Biochemist: The target is a bacterial recombinase, and the site mixes nonpolar and charged side chains across helices and a strand. How does a nanobody cover the greasy parts without stranding polar groups away from water?

The target sequence is: MPARANRRVKFTAEADDDIASAYYWYEEREIGLGEEFLRAIAARISLILRHPEMFPVALDNVRRAILRRFPYEIFYEVVENDLIVHAVFACSQDPERWKRPLRTP

The starting nanobody is: EVQLLESGGGEVQPGGSLRLSCAASGFPLVLSNMSWYRQAPGKQREWVSTIKPYGGNDYAESVKGRFTISRDNAKNTLYLQMSSLRAEDTAVYYCAKANGNVFGVDDEDEYTYWGQGTLVTVKP

Structural biologist: All structures and binding effects here are computed, not measured. Numbering runs sequentially along each chain, without an antibody scheme. Initially, the binder's CDR1 rests on target Tyr23, Tyr24 and Leu38, its CDR2 reaches target Phe11 and Ala42, and its CDR3 lies around target Asp16 and Ile19.

Biochemist: The first trial puts aspartate in place of Lys52 in CDR2 and methionine in place of Asn101 in CDR3. Could that cost the binder some grip?

Structural biologist: No, the predicted grip tightens. Binder Asn101 hydrogen-bonds to target Asp16 and Asp17, whereas methionine lies against Asp16 and Ile19. The pose shifts, bringing binder Tyr54 onto target Leu38 and Ile41 and moving binder Phe103 from target Phe11 and Ile19 to Val9. Position 52 has no steady contact either way. Added nonpolar contact may help, but neither change is isolated. This becomes the parent, the best design so far, on which further changes build.

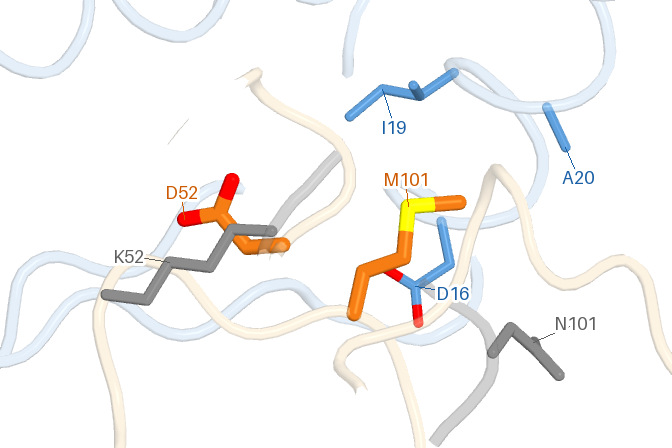
Aspartate in place of Lys52 and methionine in place of Asn101, with the old binder overlaid on the new pose, old side chains gray, new ones orange, and target Asp16, Ile19 and Ala20 blue. Dashes in these pictures mark polar contacts in a single prediction; only those that persist from model to model count as bonds in the text.

Biochemist: Assume phenylalanine is introduced in place of Tyr54. Is binding predicted to drop?

Structural biologist: No, it's predicted to rise sharply. Both rings sit against target Phe11, Leu38, Ile41 and Ala42, so the difference is the hydroxyl. Burying it among nonpolar side chains probably costs hydrogen bonds to water with nothing in return. Phe54 is carried forward.

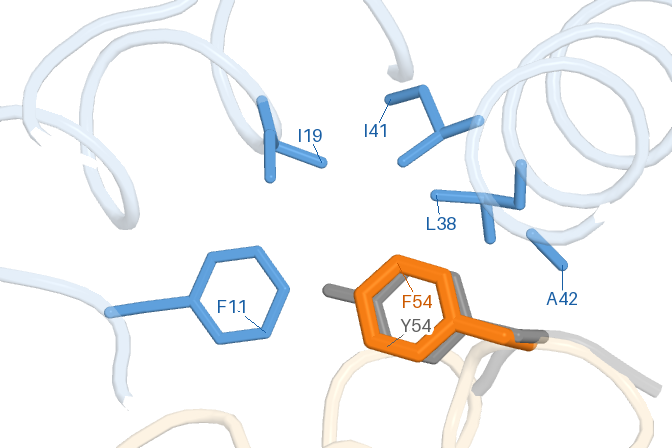
Phenylalanine in place of Tyr54, with target Phe11, Ile19, Leu38, Ile41 and Ala42.

Biochemist: Does asparagine in place of Met101, with tryptophan in place of Phe103, impair binding?

Structural biologist: Yes, predicted binding is severely impaired. In the parent, Met101 touches target Phe11, Asp16 and Ile19, while Phe103 covers target Val9, Ala42, Ile45 and Leu49. The variant cannot be placed reliably, so its contacts are unknown. Lost nonpolar surface at 101 or excess bulk at 103 could be responsible. The parent stays.

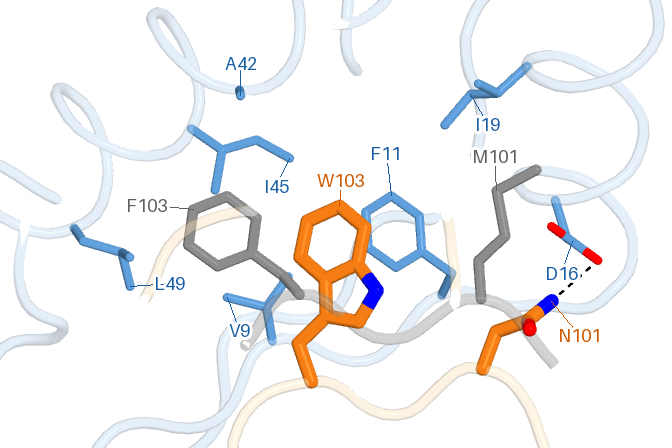
Asparagine in place of Met101 and tryptophan in place of Phe103, with target Val9, Phe11, Asp16, Ile19 and Ile45.

Biochemist: Summarise the consequence of aspartate in place of Val102 and methionine in place of Phe103.

Structural biologist: Enhanced binding is predicted. Binder Val102 only grazes target Phe11; aspartate hydrogen-bonds to that residue's backbone and lies against target Lys10, whose charge should suit it. Binder Met103 forms a backbone-to-backbone hydrogen bond with target Val9 and contacts Val9, Phe11, Ala42 and Ile45. Closer pairing with the strand plausibly outweighs a lost salt bridge between binder Asp107 and target Arg8. Both changes enter the parent, their contributions unresolved.

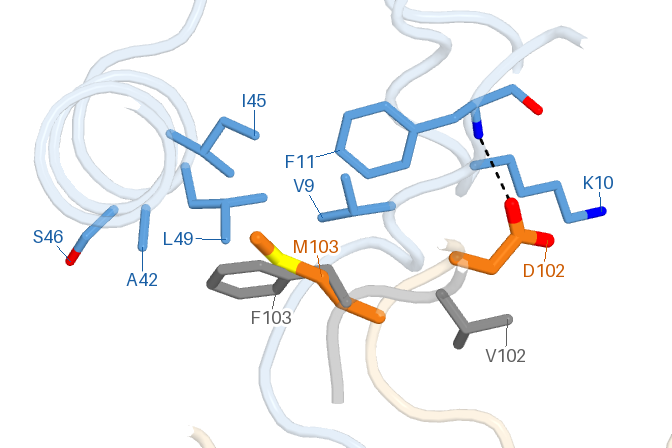
Aspartate in place of Val102 and methionine in place of Phe103, with target Val9, Lys10, Phe11, Ala42 and Ile45.

Biochemist: Does asparagine in place of Gly104, with histidine in place of Tyr111, reduce the binder's affinity?

Structural biologist: No, predicted affinity stays about the same. Neither CDR3 position has a steady contact in the parent. Asn104 brushes target Arg7 and Arg8, while His111 finds no partner. The binder's backbone gains a hydrogen bond from Met103 to target Arg8 and loses one from Met101 to target Asp16, perhaps an even trade. Neither change is kept.

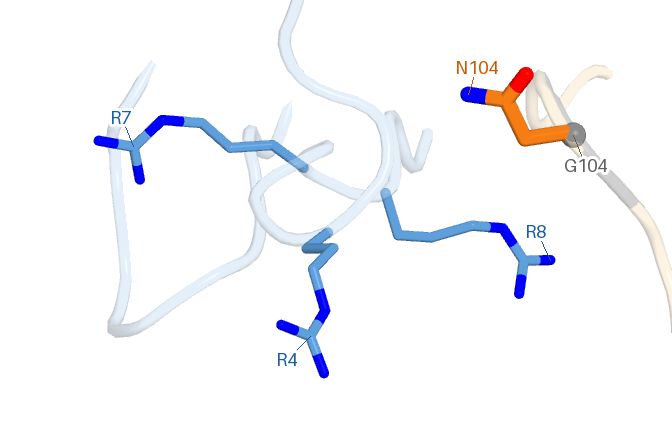
Asparagine in place of Gly104, with target Arg4, Arg7 and Arg8.

Biochemist: Is the variant with threonine in place of Pro28, in CDR1, worse at binding than the parent?

Structural biologist: No, they're predicted to be comparable. Proline hardly reaches target Tyr24, whereas threonine rests on it and hydrogen-bonds to it. Meanwhile, binder Phe54 and Met103 lose touch with target Ala42. The new bond may simply replace one to water. Pro28 stays.

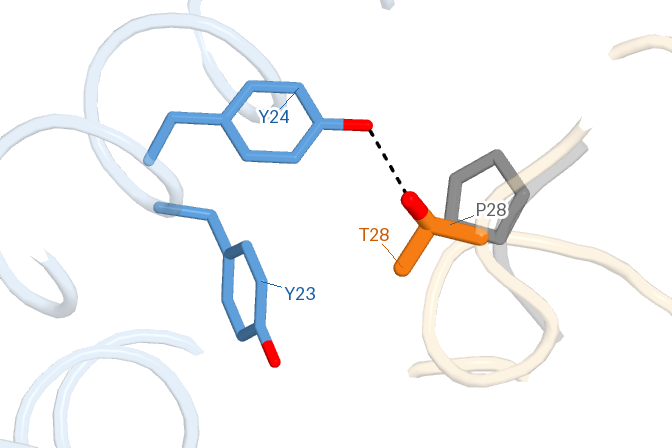
Threonine in place of Pro28, with target Tyr23 and Tyr24.

Biochemist: Could phenylalanine in place of Met101 and leucine in place of Met103 cost the binder some grip?

Structural biologist: Yes, the modelled grip loosens. Phe101 preserves methionine's contacts with target Phe11, Asp16 and Ile19. Leu103 keeps its contact and backbone bond with target Val9 but loses Phe11, Ala42 and Ile45. Branched leucine may lack methionine's flexible reach, although the ring at 101 could also contribute. Both methionines remain.

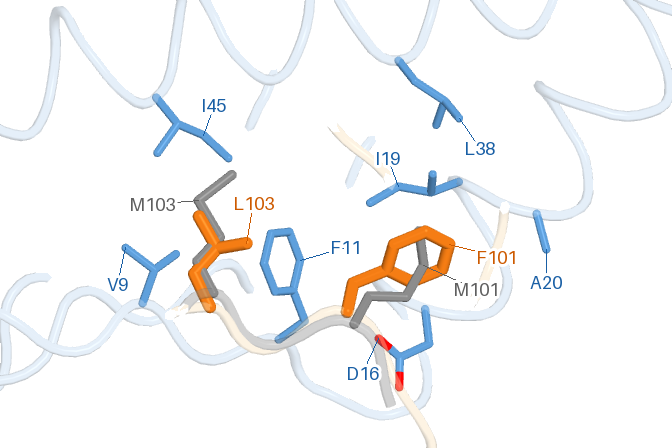
Phenylalanine in place of Met101 and leucine in place of Met103, with target Val9, Phe11, Asp16, Ile19 and Ile45.

Biochemist: Assume phenylalanine goes in place of Asp106 in CDR3. Is binding predicted to drop?

Structural biologist: Yes, it's predicted to drop. Aspartate has no lasting target contact, while phenylalanine leans on target Arg8. That added contact doesn't explain the loss, though a greasy ring may be poorly suited to such polar surroundings. The change is discarded.

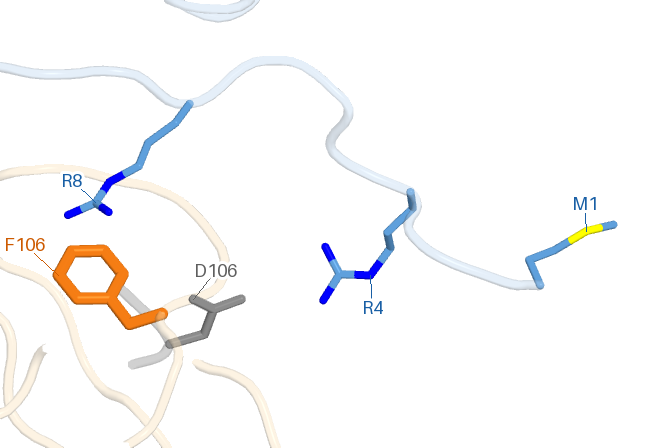
Phenylalanine in place of Asp106, with target Met1, Arg4 and Arg8.

Biochemist: Does asparagine in place of Gly104, on its own, impair binding?

Structural biologist: No, predicted binding is left intact. Unlike glycine, asparagine touches target Ala5 and hydrogen-bonds to the backbone of target Arg7. Binder Asp102 also gains contact with target Arg8 and Val9. These additions bring no clear benefit, so the parent retains glycine.

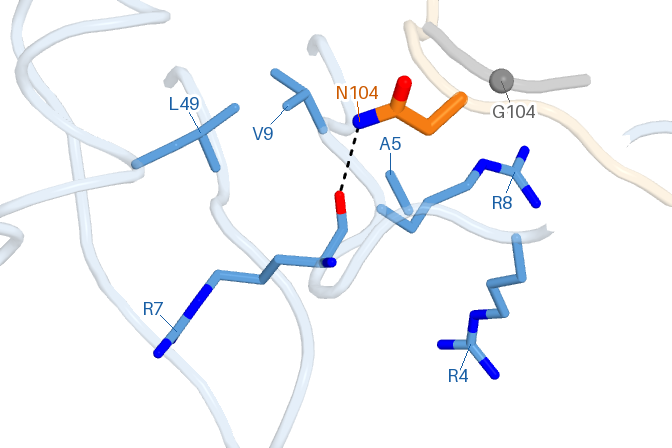
Asparagine in place of Gly104, with target Ala5, Arg7, Arg8 and Val9.

Biochemist: Summarise what follows from isoleucine in place of Pro28 and tryptophan in place of Met101.

Structural biologist: Greatly reduced binding is predicted, with no dependable pose from which to read contacts. Binder Pro28 only skims target Tyr24, but Met101 sits against target Phe11, Asp16 and Ile19. Tryptophan may be too bulky there, though isoleucine's share is unknown. Neither is kept.

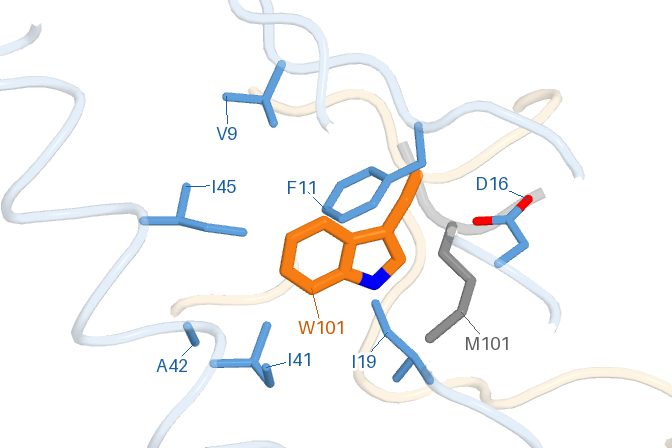
Tryptophan in place of Met101, with target Phe11, Asp16 and Ile19 among the residues drawn.

Biochemist: Does arginine in place of Asp106 reduce the binder's affinity?

Structural biologist: No, it raises the predicted affinity. Neither residue holds a steady target contact, and binder Met103 loses its contact with target Ala42, so the contacts don't explain the gain. Removing the negative charge seems insufficient by itself, since phenylalanine does that too and fares worse. Arg106 joins the parent.

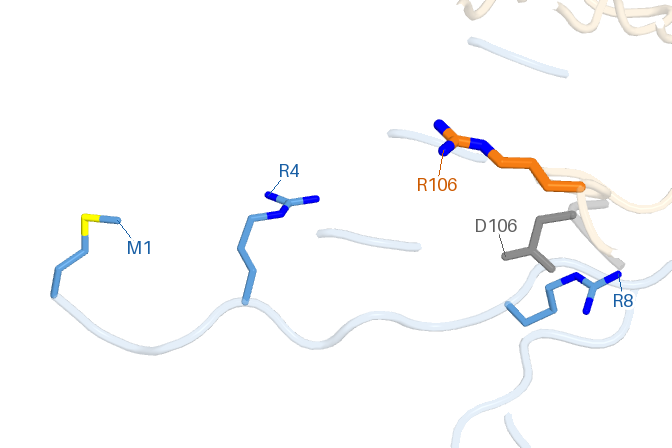
Arginine in place of Asp106, with target Met1, Arg4 and Arg8.

Biochemist: With threonine in place of Pro28, is binding worse than for this new parent?

Structural biologist: No, the two are comparable in the predictions. Threonine again turns a glancing contact with target Tyr24 into packing and a hydrogen bond. This time nothing is lost elsewhere, suggesting that the bond itself is worth little. Proline stays.

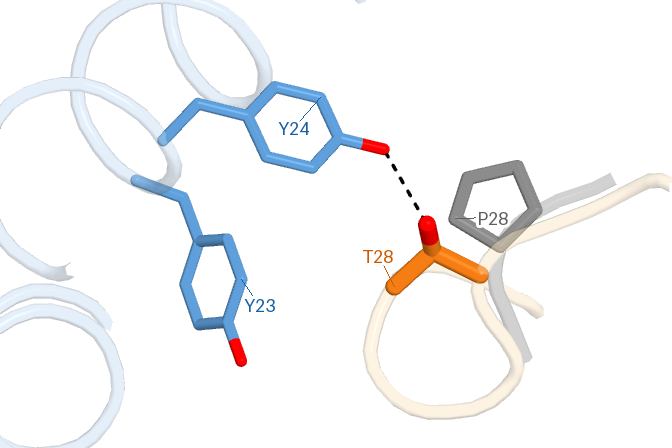
Threonine in place of Pro28, with target Tyr23 and Tyr24.

Biochemist: Could tyrosine in place of Leu31 in CDR1, with aspartate in place of Glu110 in CDR3, cost some grip?

Structural biologist: Yes, the predicted grip loosens greatly. Binder Leu31 nestles among target Ala20, Tyr23, Tyr24 and Leu38; tyrosine keeps the others but loses Leu38. Position 110 has no steady contact in either form. A poor fit of the larger, more polar ring seems likely, but this trial doesn't isolate it. The parent stands.

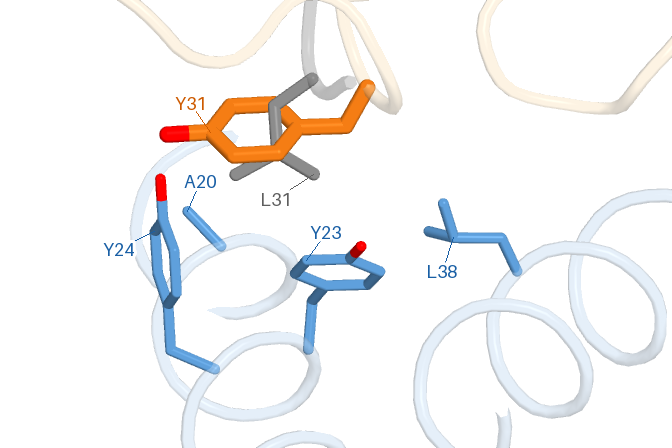
Tyrosine in place of Leu31, with target Ala20, Tyr23, Tyr24 and Leu38.

Biochemist: Assume the binder has methionine in place of Pro28 and lysine in place of Asp102. Is binding predicted to drop?

Structural biologist: Yes, it's predicted to drop steeply. Met28 settles against target Tyr24, but Lys102 loses aspartate's contact with target Lys10 and its bond to the backbone of Phe11, which it now only grazes. Lysine's side chain cannot accept a hydrogen bond and may be repelled by target Lys10, although Met28 could share the blame. Neither is carried forward.

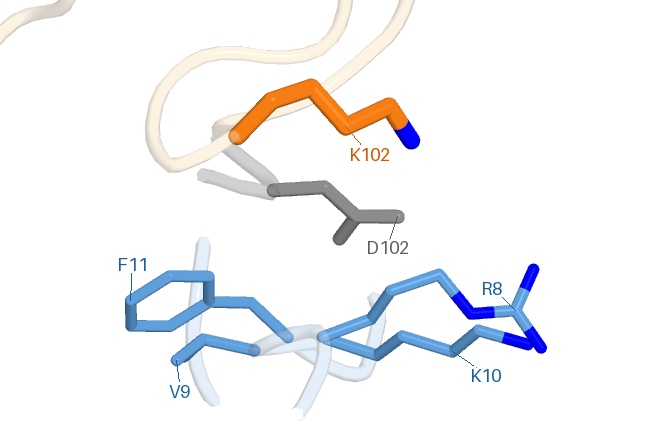
Lysine in place of Asp102, with target Arg8, Val9, Lys10 and Phe11.

Biochemist: Does serine in place of Asn33 in CDR1 impair binding?

Structural biologist: No, computed binding is essentially unchanged. Neither side chain engages the target steadily, which may explain the tolerance. Binder Pro28 gains packing against target Tyr24 without evident benefit. Asn33 remains.

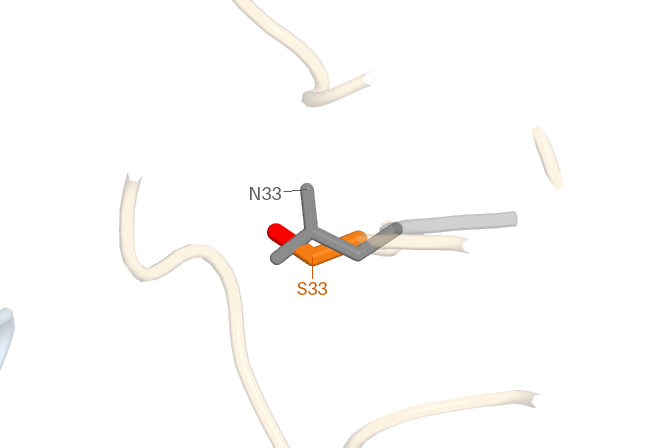
Serine in place of Asn33, with no target residue close enough to draw.

Biochemist: Summarise the consequence of threonine in place of Pro28, with aspartate in place of Thr112 in CDR3.

Structural biologist: Essentially unaltered binding is predicted. Thr28 once more hydrogen-bonds to target Tyr24, which proline scarcely touches, and position 112 has no stable contact before or after. The parent is retained.

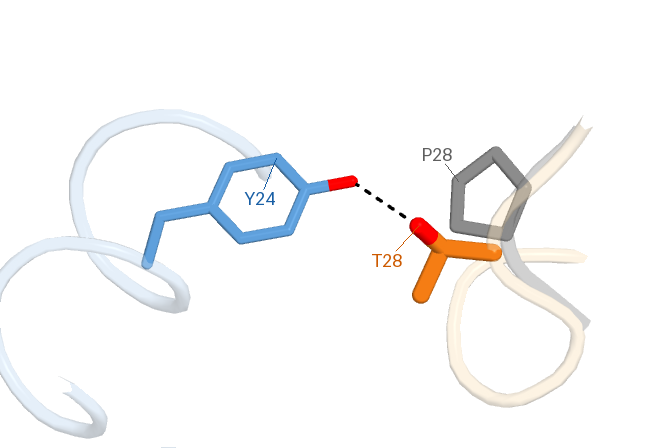
Threonine in place of Pro28, with target Tyr24.

Biochemist: Which design comes out best overall?

Structural biologist: The one carrying Asp52, Phe54, Met101, Asp102, Met103 and Arg106. It is predicted to bind far better than the start, and its interface is modelled with confidence.

Its sequence is: EVQLLESGGGEVQPGGSLRLSCAASGFPLVLSNMSWYRQAPGKQREWVSTIDPFGGNDYAESVKGRFTISRDNAKNTLYLQMSSLRAEDTAVYYCAKANGMDMGVRDEDEYTYWGQGTLVTVKP

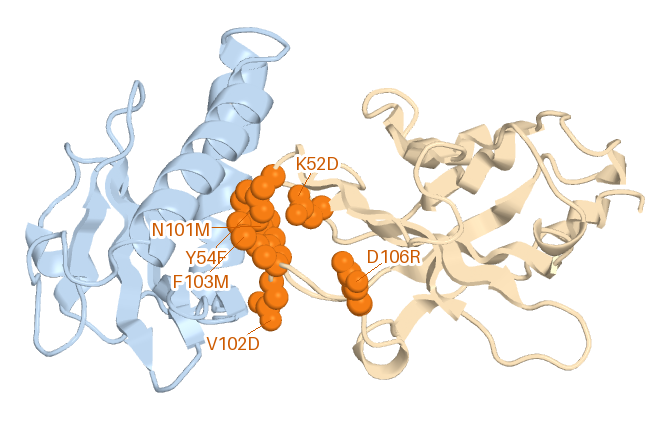
The whole final complex, with the target pale blue, the binder pale orange and side chains that differ from the start as orange spheres.

Biochemist: So what does this target want from a binder?

Structural biologist: The predictions favor a closely fitted nonpolar core. Binder Phe54 gives the clearest lesson: a ring without a hydroxyl against target Phe11, Leu38, Ile41 and Ala42. Flexible methionines suit binder positions 101, against target Phe11, Asp16 and Ile19, and 103, against target Val9, Phe11 and Ile45. Binder Val30 and Leu31 supply aliphatic contact around target Tyr23.

They also favor polar partners along the target's strand, with binder Asp102 beside Lys10, bonding to the Phe11 backbone, and the backbone of binder Met103 pairing with Val9. Binder Asn73 retains its hydrogen bond to target Glu35, and arginine is preferred at binder position 106 for unclear reasons. Extra hydrogen bonds from 28 or 104 add little.

In the binder, the predictions argue against tyrosine at 54 and phenylalanine at 106. On the less certain evidence of paired changes, they also disfavor tyrosine at 31, asparagine or aromatic rings at 101, lysine at 102, and leucine or tryptophan at 103.